# Swaps in a nanobody against peptidyl-tRNA hydrolase

Target, peptidyl-tRNA hydrolase from Bacteroidota: MANNEPKQVLVWRADLRNSNGQKVRTGKIAAQLAHASLGAILNYNLCDYTKLPTPVRQWLEGRFTKICVSVDSEHELLEIYNKAIQTGINVKLIKDAGLTEFNGVPTLTCLCLGPDYPSVIDPITSHLRLL

Starting nanobody: QVQLVESGGGLVQPGGSLRLSCAASRSTISDYTMGWYRQAPGKERESVASHSSYGETYYADSVKGRFTISRDNAKNTVYLQMNSLKPEDTAVYYCTTRDPNAAEESWGQGTQVTVSS

A model of the two together, with the target as the first chain:
Amino acid sequence: MANNEPKQVLVWRADLRNSNGQKVRTGKIAAQLAHASLGAILNYNLCDYTKLPTPVRQWLEGRFTKICVSVDSEHELLEIYNKAIQTGINVKLIKDAGLTEFNGVPTLTCLCLGPDYPSVIDPITSHLRLL
Amino acid sequence: QVQLVESGGGLVQPGGSLRLSCAASRSTISDYTMGWYRQAPGKERESVASHSSYGETYYADSVKGRFTISRDNAKNTVYLQMNSLKPEDTAVYYCTTRDPNAAEESWGQGTQVTVSS
């Protein structure tokens, strides 16, 4: 009851390093996660608000709750993506062109799950570390 | 709650093909992720293929390149084209989805696929 508020869960690849071998800059991480959050919403047809799933409408009318977590590899990120597709959870996977941080190499960086109920998302993400 | 009915199963020789259909009623599936699961005798149920409402697909490694999931929103139907069938593909195949407004899944009754000489 008290914990049924829809949320997005954003998953970042914490193993990523820039071309200098350093962690990705905070501003780049923020921009990538913002892209994933918006991209997940854009999977829906926003021209007909009445057809949006209930948890999506609730999220849009509420606080935009987001939880950020991490994985340590592309493989782990893709496992989350595949589980979302298998279980009918809206997901947006982000591939960065790599032009600024990754030497022009296209790189899977993050994804967003939802918005959806915690009971639907948590089985996929509750074991992951907070970012 | 959406109702799902599978059809198109049967007996086929190794190397053959079948096309399964899953007709949905009581709801339009255009916004649903649709999936196919299978269960062979003595094995756990496994996900075979899934198709999201926005065009993304998942395939189990054991069927990649041989099976294709597709949908026809005008007919409210999802398909599983199964090519190059092997005896290991013998199973009951289930169509499944989750109502995006709810947490619970819907399943069809299943259709038997048998690949045998």

All structures and binding outcomes here are computed predictions, with no measurements behind them.

## Design 1: Tyr58 to Ser, Arg98 to Phe

Nanobody Tyr58 in CDR2 became Ser, and Arg98 in CDR3 became Phe (numbering is sequential along each chain). Tyr58 had lain against the target's helical Asn82, Ile85 and Gln86, hydrogen bonding to Gln86. Arg98 had formed a salt bridge with target Asp116, bonded to the Gly88 backbone and touched Val120.

Predicted binding was far weaker, so the starting nanobody remained the parent, the best design so far. No reliable complex emerged. Losing either the ring or the charge could have been responsible.

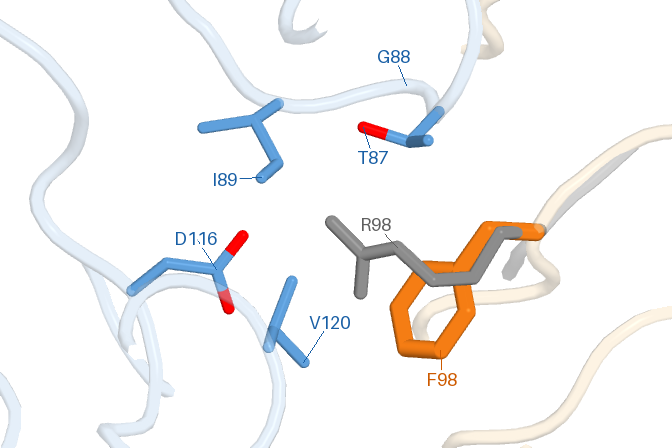
Arg98 to Phe overlaid on the parent's pose near target Gly88, Asp116 and Val120, with the old side chain gray, the new orange and target residues blue. In every panel, a dashed line is a polar contact in that particular model; some don't hold up in repeat predictions, and the text doesn't count them.

## Design 2: Glu105 to Gln

Glu105 in CDR3, which had no lasting target contact, became Gln.

Predicted binding was essentially unchanged, and the parent stayed. Gln105 grazed target Thr87, and the nanobody's Asn101 backbone gained a hydrogen bond to target Tyr117. The charge at position 105 apparently mattered little.

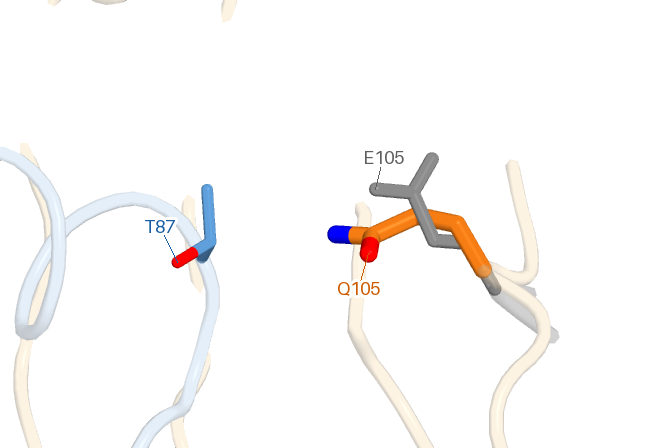
Glu105 to Gln beside target Thr87.

## Design 3: Thr33 to Tyr, Tyr54 to Phe

Thr33 in CDR1, which rested on target Gly88, became Tyr. Tyr54 in CDR2, which touched target Asn43 and Asn90 and hydrogen bonded to the Val91 backbone, became Phe.

The pair strengthened predicted binding and was carried forward. Tyr33 covered target Gln86, Thr87 and Gly88 and bonded to the Gln86 backbone, while Phe54 lost the Val91 bond but added target Tyr44. Elsewhere, framework Tyr37 bonded to the target's Gln86 backbone, the nanobody's Asn101 backbone bonded to target Tyr117, and its Arg98 lost the Gly88 bond. Broader coverage of the helix end plausibly helped, though neither swap was tested alone.

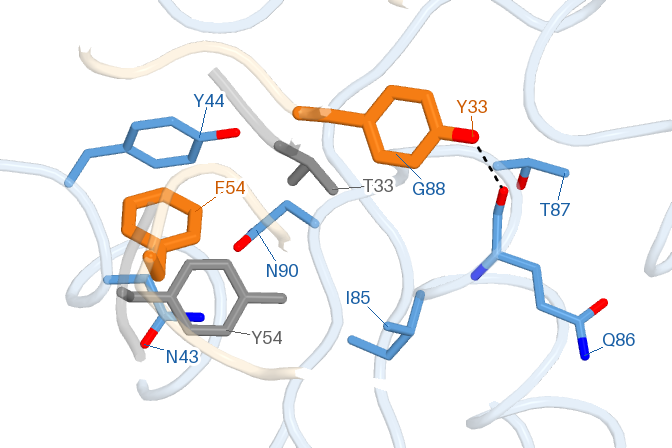
Tyr54 to Phe and Thr33 to Tyr among target Asn43, Tyr44, Gln86, Gly88 and Asn90.

## Design 4: Ala103 to Leu

Leu replaced CDR3's Ala103, which had only brushed target Tyr117, Ser119 and Val120.

Binding was predicted to be weaker, and the swap was dropped. Leu103 settled against target Tyr117, but the nanobody's Asn101 backbone lost its bond to that residue. The extra bulk may have shifted the loop.

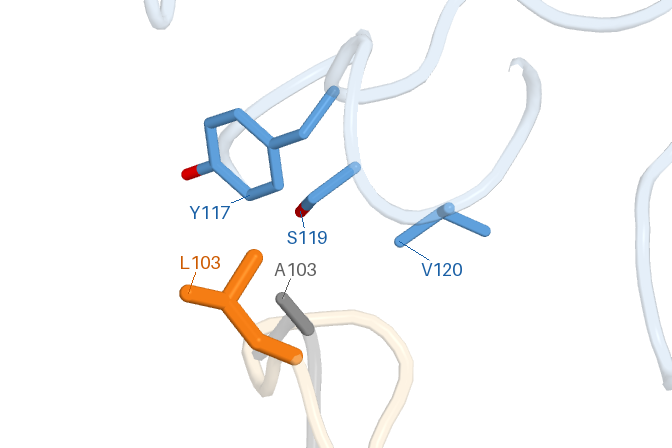
Ala103 to Leu near target Tyr117, Ser119 and Val120.

## Design 5: Ser50 to Leu, Asn101 to Trp

Ser50 in CDR2, lying against target Ile85, became Leu, and Asn101 in CDR3 became Trp. Asn101 had hydrogen bonded to both the backbone and side chain of target Thr54, and through its own backbone to Tyr117.

Predicted binding fell sharply, leaving the parent in place. The nanobody could not be positioned with confidence. Either larger residue might have crowded the interface, and Trp lacked the amide that suited target Thr54.

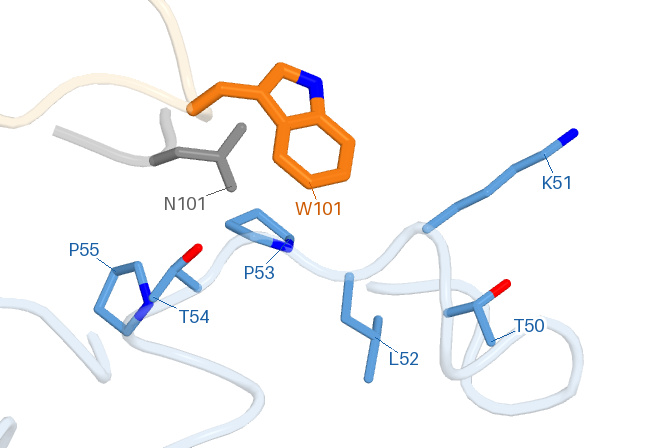
Asn101 to Trp overlaid on the parent's pose near target Pro53, Thr54 and Pro55.

## Design 6: Ser52 to Gly, Arg98 to Lys, Ala103 to Phe

Ser52 in CDR2, without a steady partner, became Gly. In CDR3, Lys replaced Arg98, which engaged target Asp116 and Val120, and Phe replaced Ala103, which skimmed target Tyr117, Ser119 and Val120.

This design was discarded with much weaker predicted binding and no dependable bound structure. Added flexibility, a shorter cation and greater bulk were all possible causes.

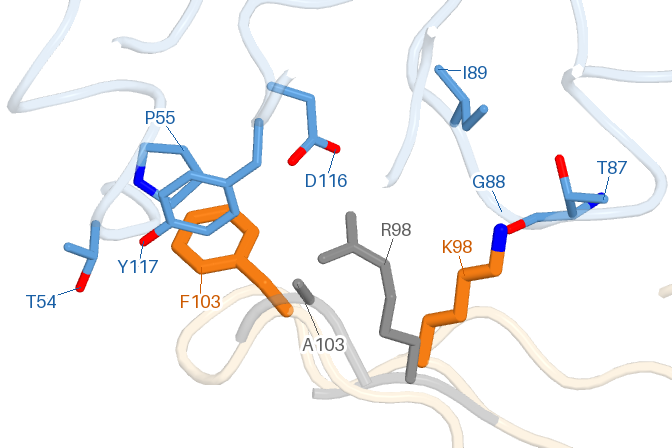
Arg98 to Lys and Ala103 to Phe overlaid on the parent's pose near target Thr54, Asp116 and Tyr117.

## Design 7: Tyr33 to Trp, Phe54 to Ile, Arg98 to Tyr

Nanobody Tyr33, covering target Gln86 through Gly88, became Trp. Phe54, against target Asn43, Tyr44 and Asn90, became Ile, and Arg98, paired with target Asp116, became Tyr.

Predicted binding weakened greatly, and none of the swaps was kept. With no credible complex to inspect, removal of the positive charge was one suspect, alongside the altered shapes at positions 33 and 54.

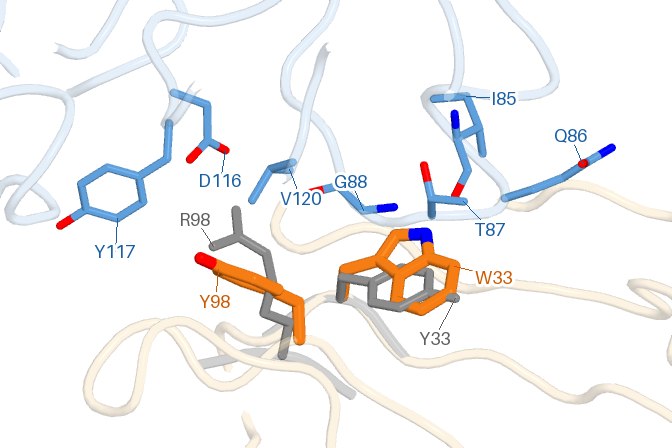
Tyr33 to Trp and Arg98 to Tyr overlaid on the parent's pose near target Gln86, Gly88 and Asp116.

## Design 8: Tyr33 to Thr, Phe54 to Tyr, Glu56 to Asn

Nanobody Tyr33, on target Gln86 through Gly88, reverted to Thr, and Phe54, on target Asn43, Tyr44 and Asn90, reverted to Tyr. CDR2's Glu56, then resting on target Ile85, became Asn.

Predicted binding was far weaker, so the parent stood. Thr33 reached only target Gly88, Tyr54 scarcely met target Asn43 and Asn90, and Asn56 stayed on Ile85. Nanobody Tyr37 lost its bond to target Gln86, although Arg98 regained its bond to Gly88. Undoing the earlier gain probably explained part of the drop, and Asn56 may have added to it.

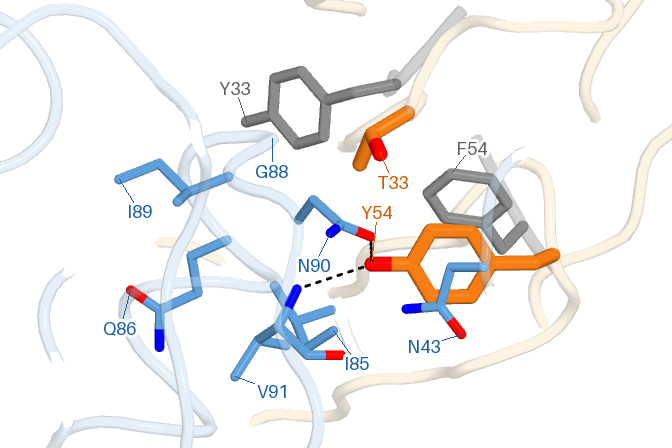
Phe54 to Tyr and Tyr33 to Thr near target Asn43, Gln86, Gly88 and Asn90.

## Design 9: Arg98 to Asn

Nanobody Arg98, which bridged to target Asp116 and leaned on Val120, became Asn.

This single swap made predicted binding much weaker and was rejected. No trustworthy binding arrangement remained. Short, neutral Asn presumably could replace neither arginine's reach nor its attraction to the target carboxylate.

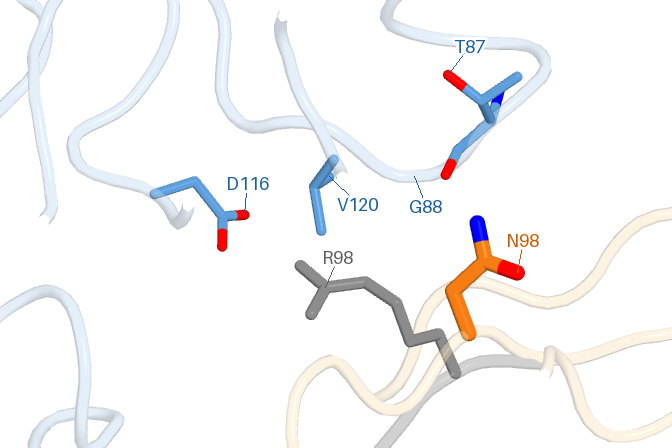
Arg98 to Asn overlaid on the parent's pose near target Asp116 and Val120.

## Design 10: Thr28 to Asp, Ala103 to Pro, Glu105 to Gln

Thr28 in CDR1 became Asp and Glu105 in CDR3 became Gln; neither had held a target contact. Nanobody Ala103, lightly touching target Tyr117, Ser119 and Val120, became Pro.

Stronger predicted binding made this the new parent. Pro103 sat against target Tyr117, while Asp28 and Gln105 found no steady partners. Proline may have stiffened CDR3 while offering a compact surface to the aromatic ring, but its share of the gain was not isolated.

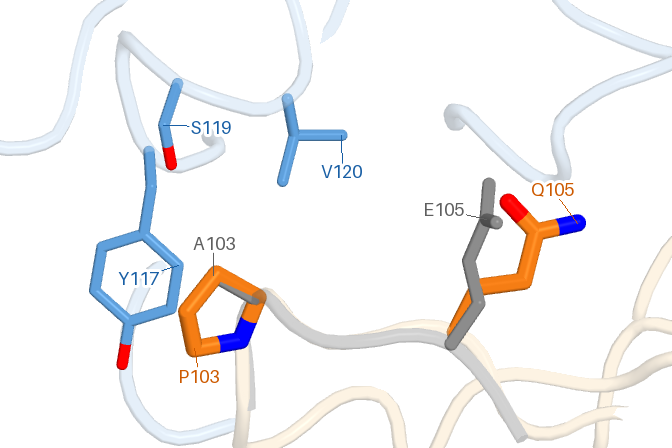
Ala103 to Pro and Glu105 to Gln with target Tyr117, Ser119 and Val120.

## Design 11: Ala102 to Tyr

Tyr replaced CDR3's Ala102, which had made glancing contact with target Tyr117.

Predicted binding grew stronger, and the swap joined the parent. Tyr102 still only grazed Tyr117, so the contacts did not explain the gain.

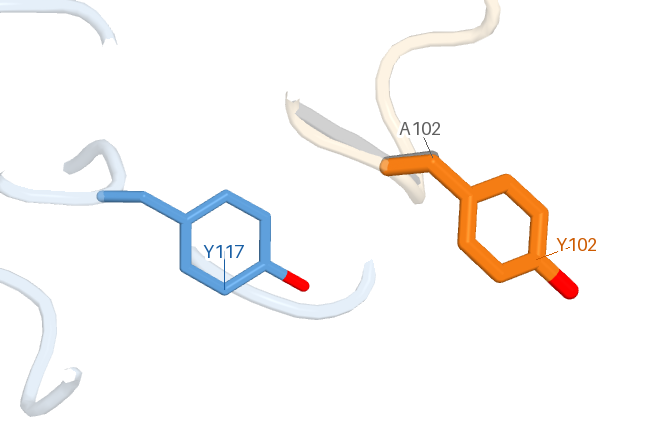
Ala102 to Tyr beside target Tyr117.

## Design 12: Glu56 to Asp

CDR2's Glu56, hydrogen bonded to target Tyr81 in this parent, was shortened to Asp.

Predicted binding held about level, and Glu was retained. Asp56 lay against target Ile85 instead, suggesting that the Tyr81 bond was worth little or that the new contact offset its loss.

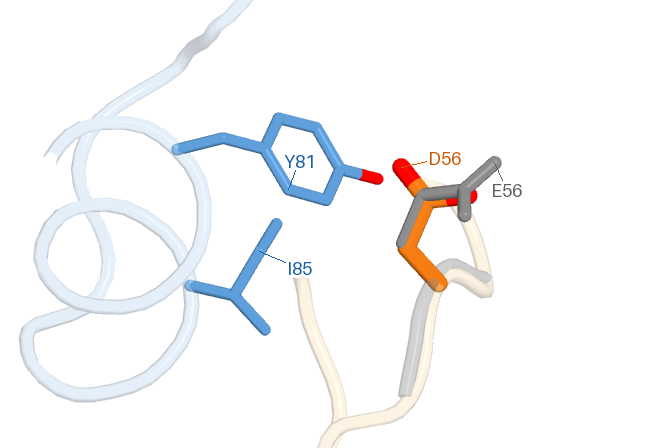
Glu56 to Asp near target Tyr81 and Ile85.

## Design 13: Tyr58 to Asn, Pro100 to Tyr, Asn101 to Thr

Nanobody Tyr58, spanning target Asn82, Ile85 and Gln86, became Asn. In CDR3, Pro100, against target Pro53, became Tyr, and Asn101, bonded to target Thr54 and Tyr117, became Thr.

The result was weaker predicted binding, and the parent was kept. Asn58 bonded to target Asn82 and Gln86 and still touched Ile85. Tyr100 stayed on target Pro53 and, like nanobody Arg98, bonded to the target's Gly88 backbone, while Phe54 added target Ile85 and Val91. Thr101, however, merely brushed its former partners. Losing those bonds, the Tyr58 ring or proline's rigidity may have outweighed the additions.

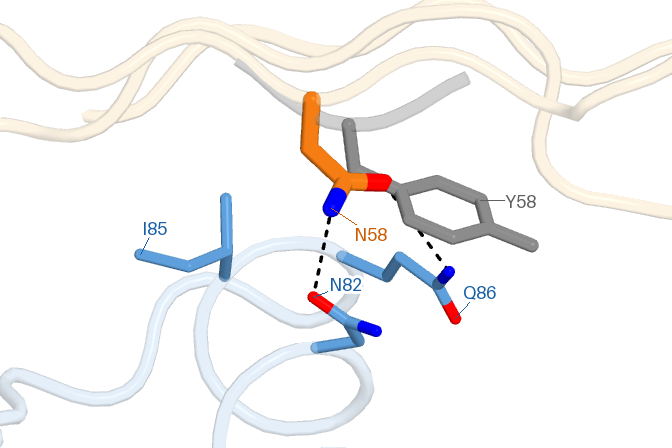
Tyr58 to Asn beside target Asn82, Ile85 and Gln86.

## Design 14: Thr57 to Glu, Arg98 to Lys

Thr57 in CDR2, just reaching target Ile85, became Glu. Nanobody Arg98, in contact with target Asp116 and Val120, became Lys.

Predicted binding weakened, and both swaps were set aside. Lys98 still touched Val120 but formed no salt bridge. Glu57 remained marginal, and nanobody Phe54 added target Ile85 and Val91. Positive charge alone seemed unable to replace arginine's longer, forked side chain, although Glu57 could also have contributed.

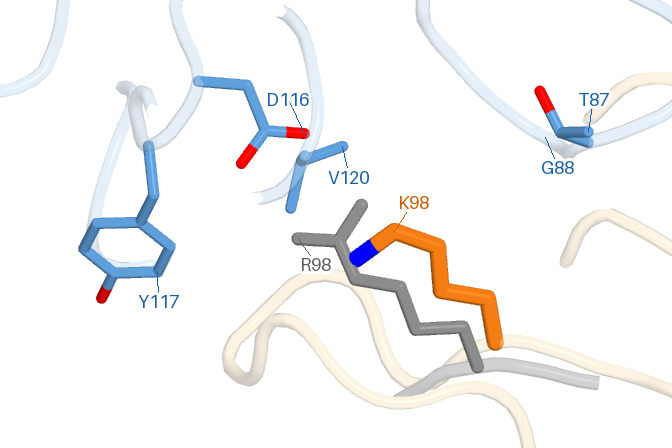
Arg98 to Lys near target Gly88, Asp116 and Val120.

## Design 15: Tyr33 to Leu, Tyr102 to Ser, Pro103 to Leu

Nanobody Tyr33, which covered the target helix end and bonded to its Gln86 backbone, became Leu. In CDR3, Tyr102 became Ser and Pro103 became Leu; the former had grazed target Tyr117 and the latter had rested on it.

Far weaker predicted binding ruled this design out, and its placement on the target was uncertain. Each swap removed a residue from an earlier gain, and Leu103 had already fared poorly, so several costs probably combined.

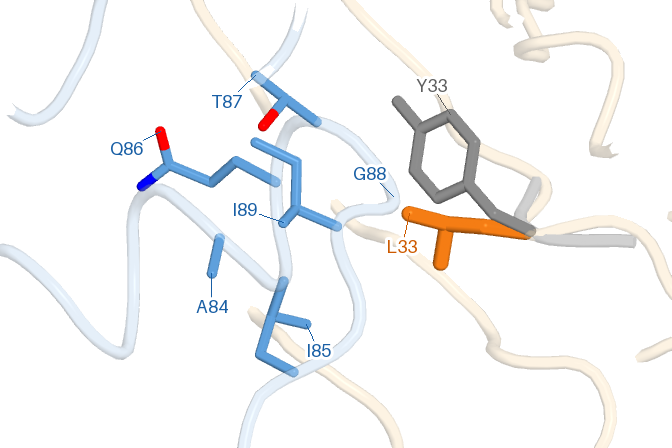
Tyr33 to Leu overlaid on the parent's pose near target Gln86, Thr87 and Gly88.

## Design 16: Pro103 to Val

Val replaced CDR3's Pro103, which lay against target Tyr117.

Predicted binding was weaker, so Pro stayed. Val103 touched target Val120 as well as Tyr117. Since both Leu and Val reached Tyr117 without benefit, proline's advantage more likely came from its shape or backbone restraint than from contact alone.

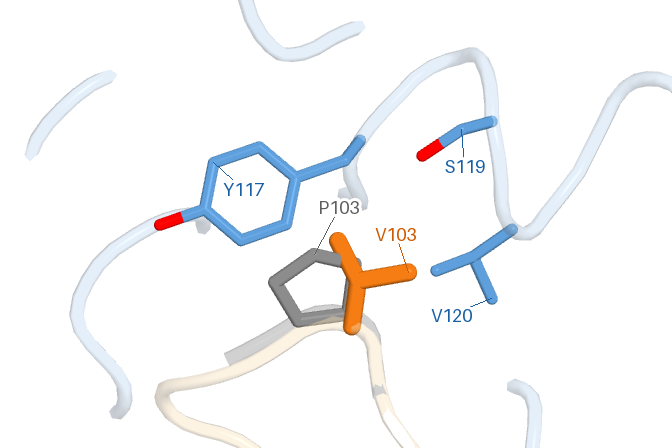
Pro103 to Val near target Tyr117, Ser119 and Val120.

## The final nanobody and what the target wants

Design 11 was best overall, with far stronger predicted binding than the start and a confidently modelled interface. It carried Thr28 to Asp, Thr33 to Tyr, Tyr54 to Phe, Ala102 to Tyr, Ala103 to Pro and Glu105 to Gln.

Final sequence: QVQLVESGGGLVQPGGSLRLSCAASRSDISDYYMGWYRQAPGKERESVASHSSFGETYYADSVKGRFTISRDNAKNTVYLQMNSLKPEDTAVYYCTTRDPNYPEQSWGQGTQVTVSS

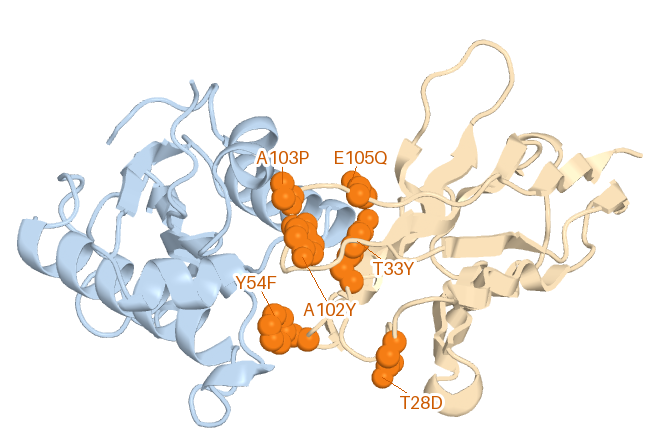
The final complex, with the target pale blue, the nanobody pale orange and side chains differing from the start as orange spheres.

The predictions most clearly favored nanobody Arg98 opposite target Asp116, since every design replacing it fared worse. They favored the aromatic pair Tyr33 and Phe54, the first over target Gln86 through Gly88 and the second against target Asn43, Tyr44 and Asn90. Beside target Tyr117, they preferred compact Pro103 and, for unclear reasons, Tyr102.

Evidence from combined swaps also supported keeping the nanobody's small Ser50 and aromatic Tyr58 against target Ile85, Pro100 against target Pro53, and the Asn101 amide on target Thr54. Nanobody position 56 accepted either acidic residue, and position 105 either Glu or Gln. The predictions argued against replacing Arg98, even with Lys, against Leu or Val at position 103, and against treating extra contacts as a gain in themselves.